User: What chemical problem does this site on succinate dehydrogenase from Bacillota pose?

Advisor: It scatters hydrophobic leucines and prolines among charged side chains and exposed backbone. A binder must cover the greasy spots while supplying partners for the polar groups it buries. All structures and binding effects here are computed, not measured in a laboratory.

User: Here is the target: MTHKKLRILRFDPSAANCREEVFTVAMQPGDTVLQALIDIYDRQDSTLAFRYSCRYNRCGLCGVSVDGRPRLACKTKLDRVDEVAPLAGLPLLRDLAVDRGSYFKKLSGLSLYPVGALDNMLGTLREDPLHRNLMSCLECLCCVSSCPEHDFKDSSFAGPYLYIKLAQLHLDTRDTADRRAQAVEWGIKRCAGCMLCSCPNGINLHGALASLMS

The starting minibinder, our first working design, is: MSKSEEFDELKEKLSKAADKNNSDKEKVKEYLYQMIEIIEEVMKEAGIPNGENLIEMLYVRSENAIDSPGFQAGVFQLRNLLHTIMKQLES

Modelled complex:
């Protein structure tokens, strides 16, 4: 067992300010950032706010910025991490917690579910490998945080998460909506030639974009 | 000094200049602009297309953060955004 210093950037909504706080945590080989956050909460400071549920890379709630890079805390090894901060580009709630709900509400009118006639839904289904990959999206919004052009207040561009969802639907034989047109309406052409966004869970972002571009 | 090291120094200076008890808005603006200039230089060296629109947007967001009622919160959010952009450019 070794000890490690971890700097956490905390937002305080009541004071409308932020602070850095350094914690010393016990560390064993293979420990994750999430395990360190839970240990801090249990043993040092039960006021630290952060989100998680599953602990096993299944829910996406543990998205944070690790040394500036959007990551899932539950799958990020602690040993080389210096700083943990809330995901950039999303509204702050408290400490490490960001308001993902307001982001999803921004997209609520886009019918992000299969729409179509029942006879299309009974055909033989063979899942496209890209579709299978895209269905692994955890909705953590790390990709949105990694997009330098994303501005939460922009009403016509939502970053790469939207294109993951539109590509899922475009590749879904049950769906009859024109998801390519919807992607164009929401600014996908701004992504032409751009390679900057990333997914910590292995989603093929470029494949999603390519499937939607004409 | 590398651009990454220079950026990290500016990040620390920005945090001190935005301190609630000793805030200096002119220094905050200066450090934010210098951080954006480094991002611009890195984008040009990497040959990344369409960087001019991003850079303009970052300057506008800096001015909005400085002028907002939640000054410290806005600078904190922008500090994290610029840090993430710089890291995406380095990868």
């Amino acid at each position: 067992m070794t000890h490690k210093k971890l700097r956490i950037l905390r937002f305080d909504p009541s004071a409308a300010n932020c602070r850095e706080e350094v914690f010393t945590v016990a560390m064993q080989p293979g420990d994750t950032v999430l395990q360190a956050l839970i240990d801090i909460y249990d043993r040092q400071d039960s006021t630290l706010a952060f989100r998680y549920s599953c602990r096993y890379n299944r829910c996406g709630l543990c998205g944070v910025s690790v040394d500036g890079r959007p990551r899932l805390a539950c799958k990020t090894k602690l040993d080389r991490v210096d700083e943990v901060a809330p995901l950039a580009g999303l509204p702050l709630l408290r400490d490490l917690a960001v308001d993902r709900g307001s982001y999803f509400k921004k997209l609520s009118g886009l019918s992000l579910y299969p729409v179509g006639a029942l006879d299309n839904m009974l055909g033989t289904l063979r899942e496209d490998p890209l579709h299978r990959n895209l269905m692994s999206c955890l909705e953590c919004l790390c990709c949105v945080s990694s997009c330098p052009e994303h501005d939460f207040k922009d009403s016509s561009f939502a970053g790469p998460y939207l294109y993951i969802k539109l590509a899922q639907l475009h590749l879904d034989t049950r769906d009859t909506a024109d998801r390519r047109a919807q992607a164009v309406e929401w600014g996908i052409k701004r992504c032409a030639g751009c390679m900057l966004c990333s997914c910590p869970n292995g989603i093929n972002l470029h494949g999603a974009l390519a499937s939607l571009m004409s | 000094m590398s651009k990454s090291e220079e950026f990290d120094e500016l990040k620390e200076k920005l945090s001190k200049a935005a301190d609630k008890n000793n805030s200096d808005k002119e220094k905050v603006k200066e450090y934010l602009y210098q951080m954006i200039e480094i991002i611009e230089e890195v984008m040009k060296e990497a040959g990344i297309p369409n960087g001019e629109n991003l850079i303009e947007m970052l300057y506008v967001r800096s001015e909005n953060a400085i002028d907002s009622p939640g000054f410290q919160a806005g600078v904190f959010q922008l500090r994290n955004l610029l840090h993430t952009i710089m890291k995406q450019l380095e990868s």

In the binder's helix 4, Q77 packs against target L92, and H83 against target D67 and G68. What do Q77E and H83W do?

Advisor: They are predicted to impair binding severely. The pose shifts, and neither new residue keeps a steady contact. A carboxylate may suit the leucine poorly, though the replacements' effects cannot be separated.

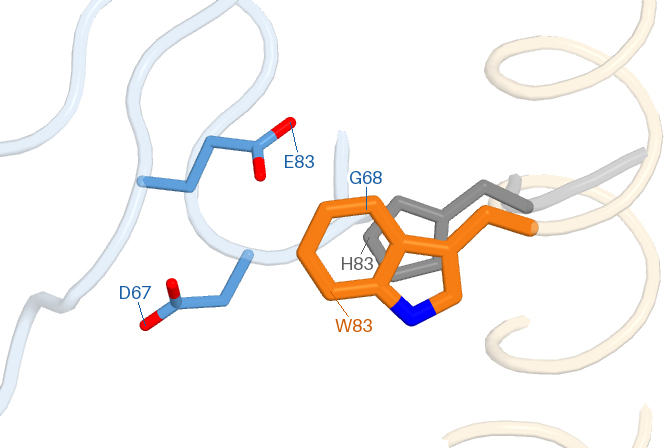
H83W beside target D67, G68 and E83, with the old side chain gray, the new one orange and target residues blue. Here and below, any dashes link polar atoms that lie close in one sampled model; the text goes by what most predictions agree on, which may be fewer bonds.

User: Next are I48K and E90M. Loop residue I48 grazes target L196, while E90 in helix 4 brushes target R69.

Advisor: Predicted affinity is about unchanged, so the working design stays. K48 packs on L196, presumably through its hydrocarbon stem, and M90 has no lasting partner. Binder M57 and R61 lose their contacts with target E149 to D151, apparently at little cost.

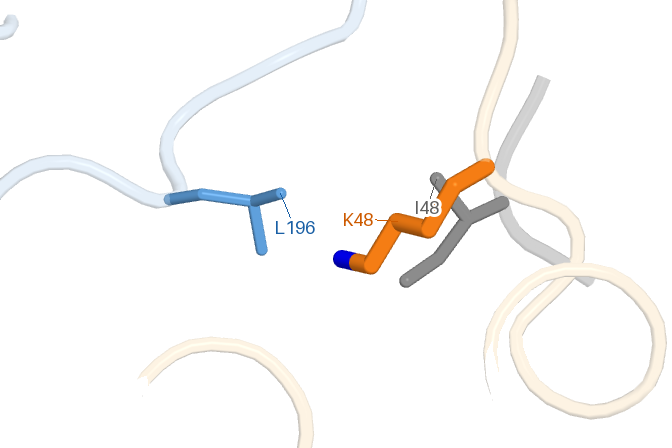
I48K with target L196.

User: What about N50S with R61F? Loop residue N50 skims target A192. R61, in helix 3, hydrogen-bonds to target H150's backbone and lies against D151.

Advisor: This variant ranks far lower and has no reliable pose. Phenylalanine cannot donate that hydrogen bond, but the previous variant lost it harmlessly, so the explanation is incomplete.

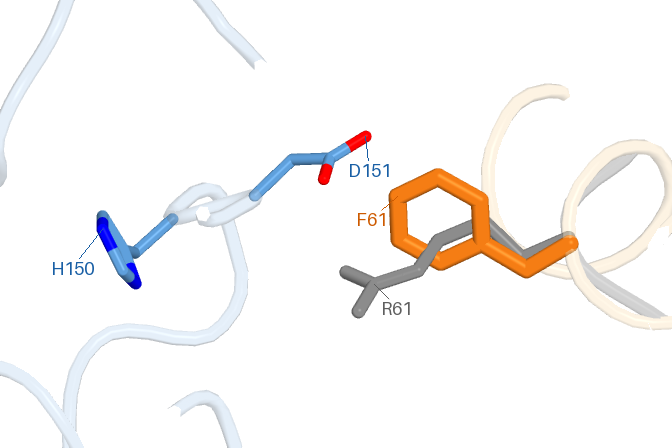
R61F overlaid on the working design's pose, near target H150 and D151.

User: Loop residue P49 lightly touches target G193, and Q77 rests on target L92. How do P49L and Q77V fare?

Advisor: The predicted loss is large, and the binder cannot be placed with confidence. Proline may shape the loop, or branched valine may suit the helix poorly.

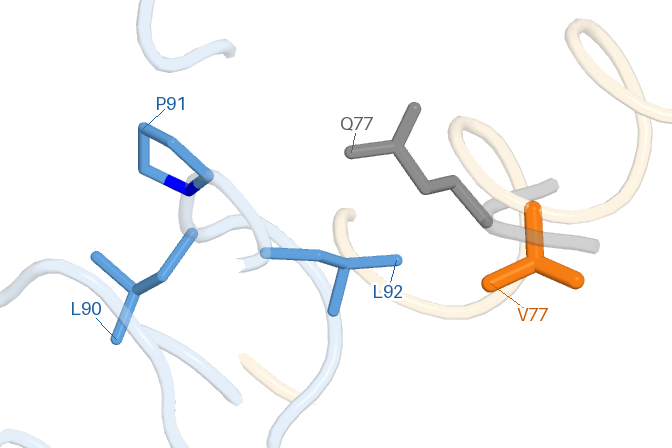
Q77V overlaid on the working design's pose, near target L90, P91 and L92.

User: Consider T84V and L89F in helix 4. T84 hydrogen-bonds to target G68's backbone and packs on P70, while L89 meets target L196.

Advisor: The pair is predicted to be very harmful. V84 touches G68 and P70 but lacks the hydroxyl, plausibly leaving a buried backbone group unpartnered. F89 still meets L196, yet neighboring binder Q88 loses its hydrogen bond to target S198, so added bulk may also matter.

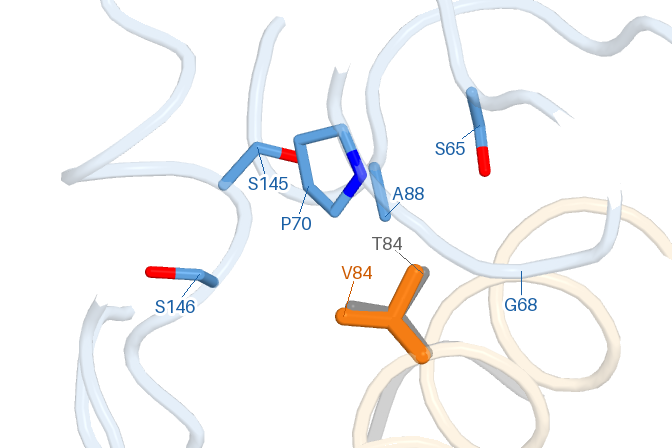
T84V among target S65, G68, P70, A88, S145 and S146.

User: And P49R with Q72N? P49 grazes target G193, and Q72, in helix 4, packs against target N17.

Advisor: Predicted affinity is lower. N72 adds hydrogen bonds to target N17 and C18's backbone, but R49 only skims A192 and G193, and binder F76 leaves target P86 and L92. Lost packing or the missing proline may outweigh the new bonds.

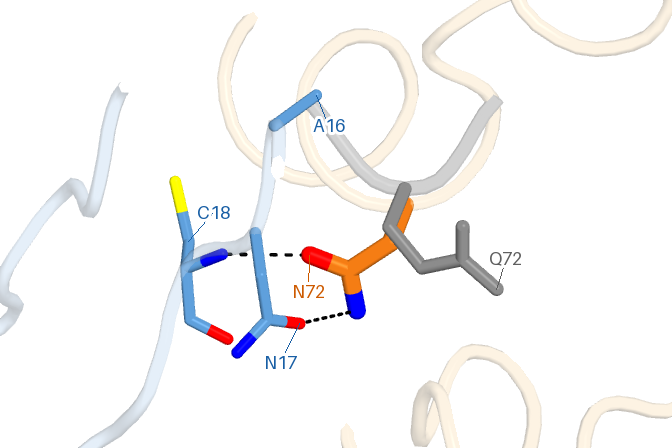
Q72N with target A16, N17 and C18.

User: L54, in helix 3, sits on target P148. F76, in helix 4, covers target L9, C18, P86 and L92. What follows from L54F and F76W?

Advisor: A large predicted loss. F54 extends to target E149, while W76 keeps L9 and C18 but trades P86 and L92 for E20. Larger rings may fit poorly, placing hydrophobic surface against acidic residues.

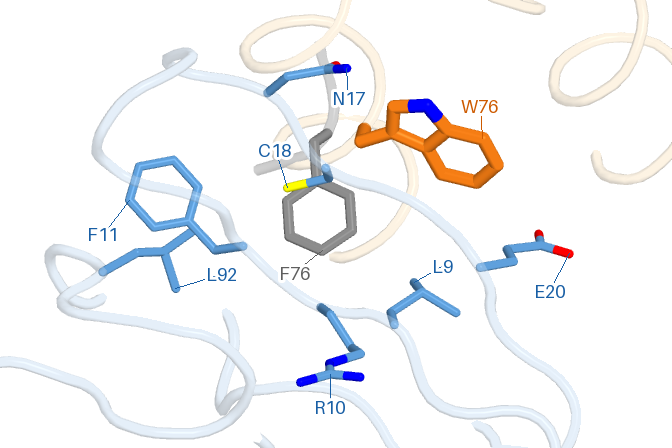
F76W among target L9, R10, F11, N17, C18, E20 and L92.

User: Take R61L with Q88N. R61 contacts target H150 and D151. Q88, in helix 4, packs on target S146 and hydrogen-bonds to S198 and L196's backbone.

Advisor: Binding is predicted to suffer badly, with no dependable pose. Asparagine may be too short to reach glutamine's partners, although R61L could also contribute.

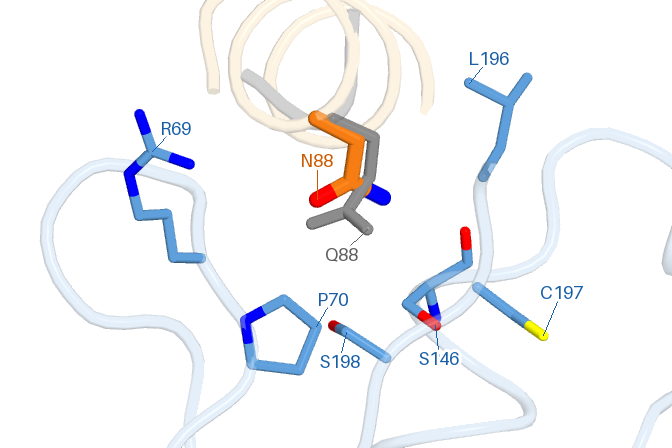
Q88N overlaid on the working design's pose, near target R69, P70, S146, L196, C197 and S198.

User: How about P49H and L54Y, where P49 brushes target G193 and L54 packs on target P148?

Advisor: The variant ranks lower. H49 still only grazes G193, and Y54 spans P148 and E149. The contacts reveal little, though loop shape or aromatic bulk could be responsible.

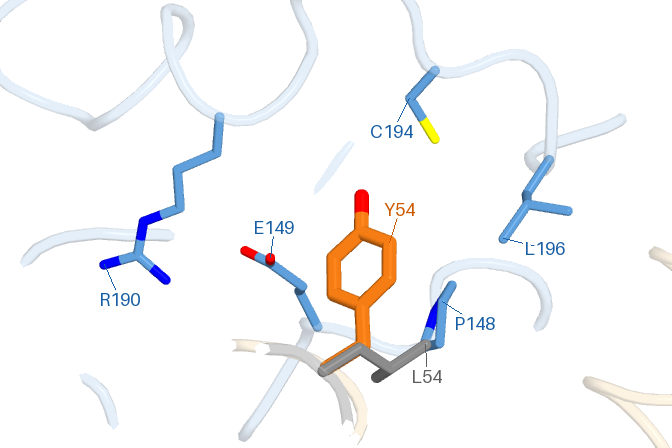
L54Y with target P148, E149, R190, C194 and L196.

User: Q72 lies against target N17, and H83 against target D67 and G68. What happens with Q72H and H83Q?

Advisor: Predicted affinity drops sharply. H72 retains N17, while Q83 touches only G68. A ring may cover that target loop better, but so small a contact change hardly explains the drop.

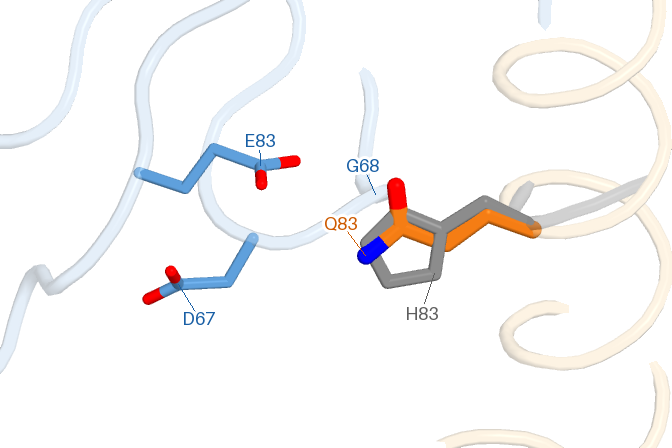
H83Q with target D67, G68 and E83.

User: Now Q77R and R79I. Q77 packs on target L92, and R79, also in helix 4, packs on target L9 and forms a salt bridge with E83.

Advisor: Together they are predicted to impair binding greatly. R77 scarcely reaches L92, and I79 has no stable contact. Binder K11 pairs with target E83 instead, but apparently cannot make up for the lost bridge and packing.

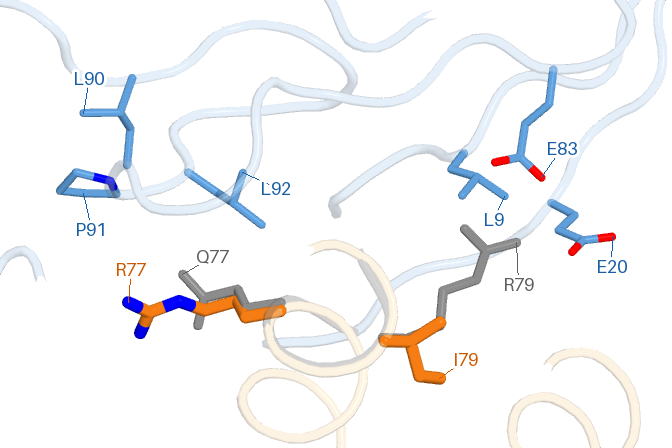
Q77R and R79I with target L9, E20, E83, L90, P91 and L92.

User: What of Q72N with S91Q? Q72 packs on target N17, and S91, at the binder's tail, just touches target R69.

Advisor: This is a predicted gain, and it becomes the working design. N72 again hydrogen-bonds to target N17 and C18's backbone, Q91 bonds to target L196's backbone, and binder R79 gains a salt bridge with target E20. Amides at both ends of helix 4 may secure it, even as R61's contacts disappear. The earlier loss with Q72N may therefore reflect P49R.

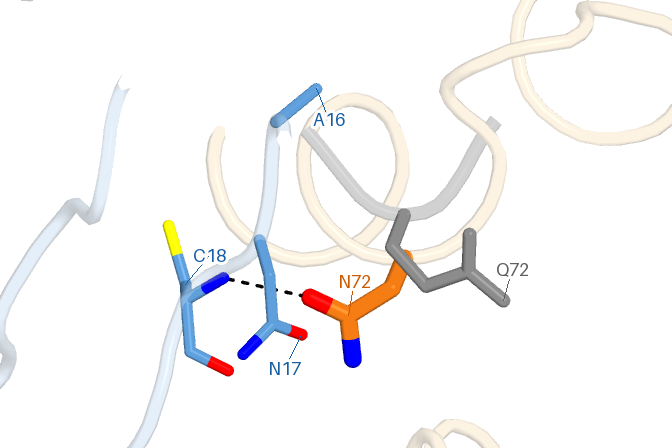
Q72N beside target A16, N17 and C18.

User: On that design, M57 in helix 3 grazes target P148, and A73 in helix 4 packs on target F11. What do M57K and A73S do?

Advisor: They are predicted to be helpful, and both enter the working design. S73 keeps the F11 contact, while K57 sits near target R190, a like charge that would normally repel. These contacts do not account for the gain.

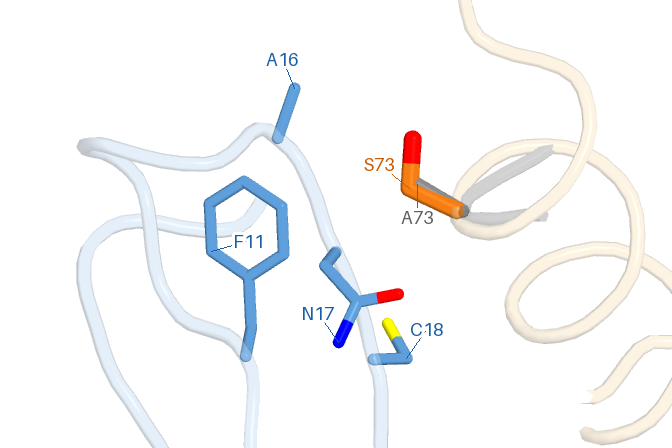
A73S with target F11, A16, N17 and C18.

User: N53, in helix 3, has no steady partner. H83 packs on target D67 and G68 and now hydrogen-bonds to D67's backbone. How do N53H and H83W compare?

Advisor: They are predicted to be harmless but no better, so neither is kept. H53 hydrogen-bonds to target E149. W83 loses the backbone bond but extends its packing to target E83, perhaps an even trade.

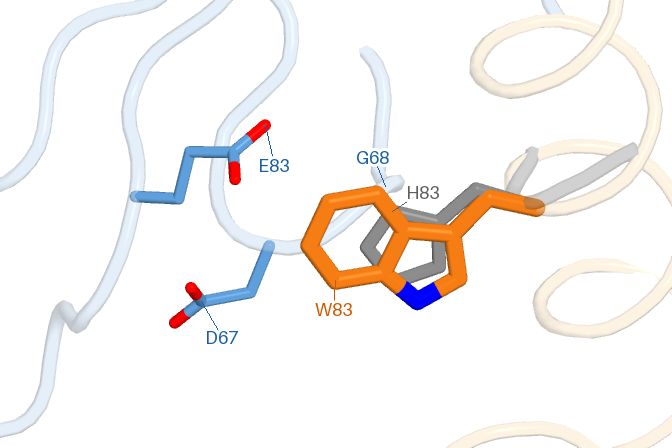
H83W with target D67, G68 and E83.

User: And N50R with H83W? Loop residue N50 now lacks a steady contact, while H83 holds target D67 and G68.

Advisor: The ranking is essentially level, and the working design stands. R50 grazes target E149, W83 packs as before, and binder N72 loses its bond to target N17. Tryptophan seems tolerated here, which casts suspicion on Q77E in the first variant, although that had a different background.

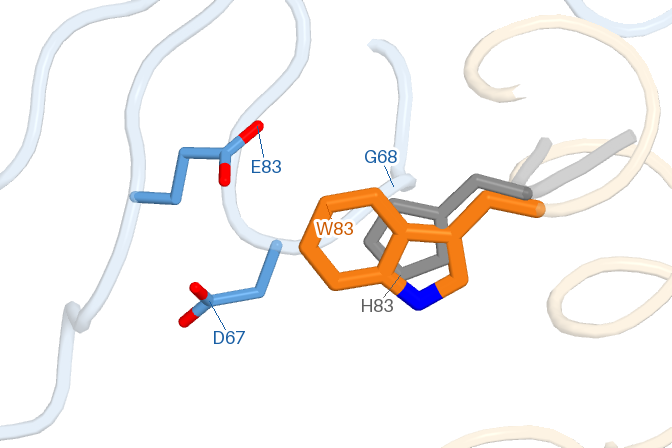
H83W near target D67, G68 and E83.

User: Which design ranks highest overall?

Advisor: The one carrying M57K, Q72N, A73S and S91Q, which has a confidently modelled interface and higher predicted affinity than the start: MSKSEEFDELKEKLSKAADKNNSDKEKVKEYLYQMIEIIEEVMKEAGIPNGENLIEKLYVRSENAIDSPGFNSGVFQLRNLLHTIMKQLEQ

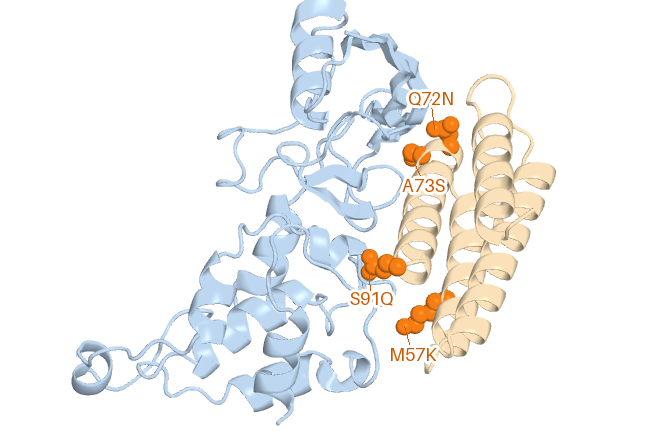
The final complex, with the target pale blue, the binder pale orange and side chains that differ from the start as orange spheres.

User: What does this target want from a binder?

Advisor: Replacements came in pairs, so individual preferences are inferences. The predictions favor an interface carried by binder helix 4. Its hydrophobic contacts come from F76 on target L9 and C18, I85 on target P148, and L89 on target L196, supported by L54 from helix 3.

Its polar groups need the right reach: a short amide at binder position 72 for target N17 and C18, a hydroxyl at 84 for target G68, and longer amides at 88 and 91 for target L196's backbone. Binder R79 supplies positive charge for target E20 and E83, Q77 offers a neutral side chain to target L92, and binder position 83 accepts histidine or, in the later design, tryptophan.

The predictions argue against larger aromatic rings at binder positions 54, 76 and 89, charge or branching at 77, and removing or shortening the polar groups at 79, 84 and 88. Every variant replacing binder P49 or R61 also ranks lower, though neither residue contacts the target steadily in the final model.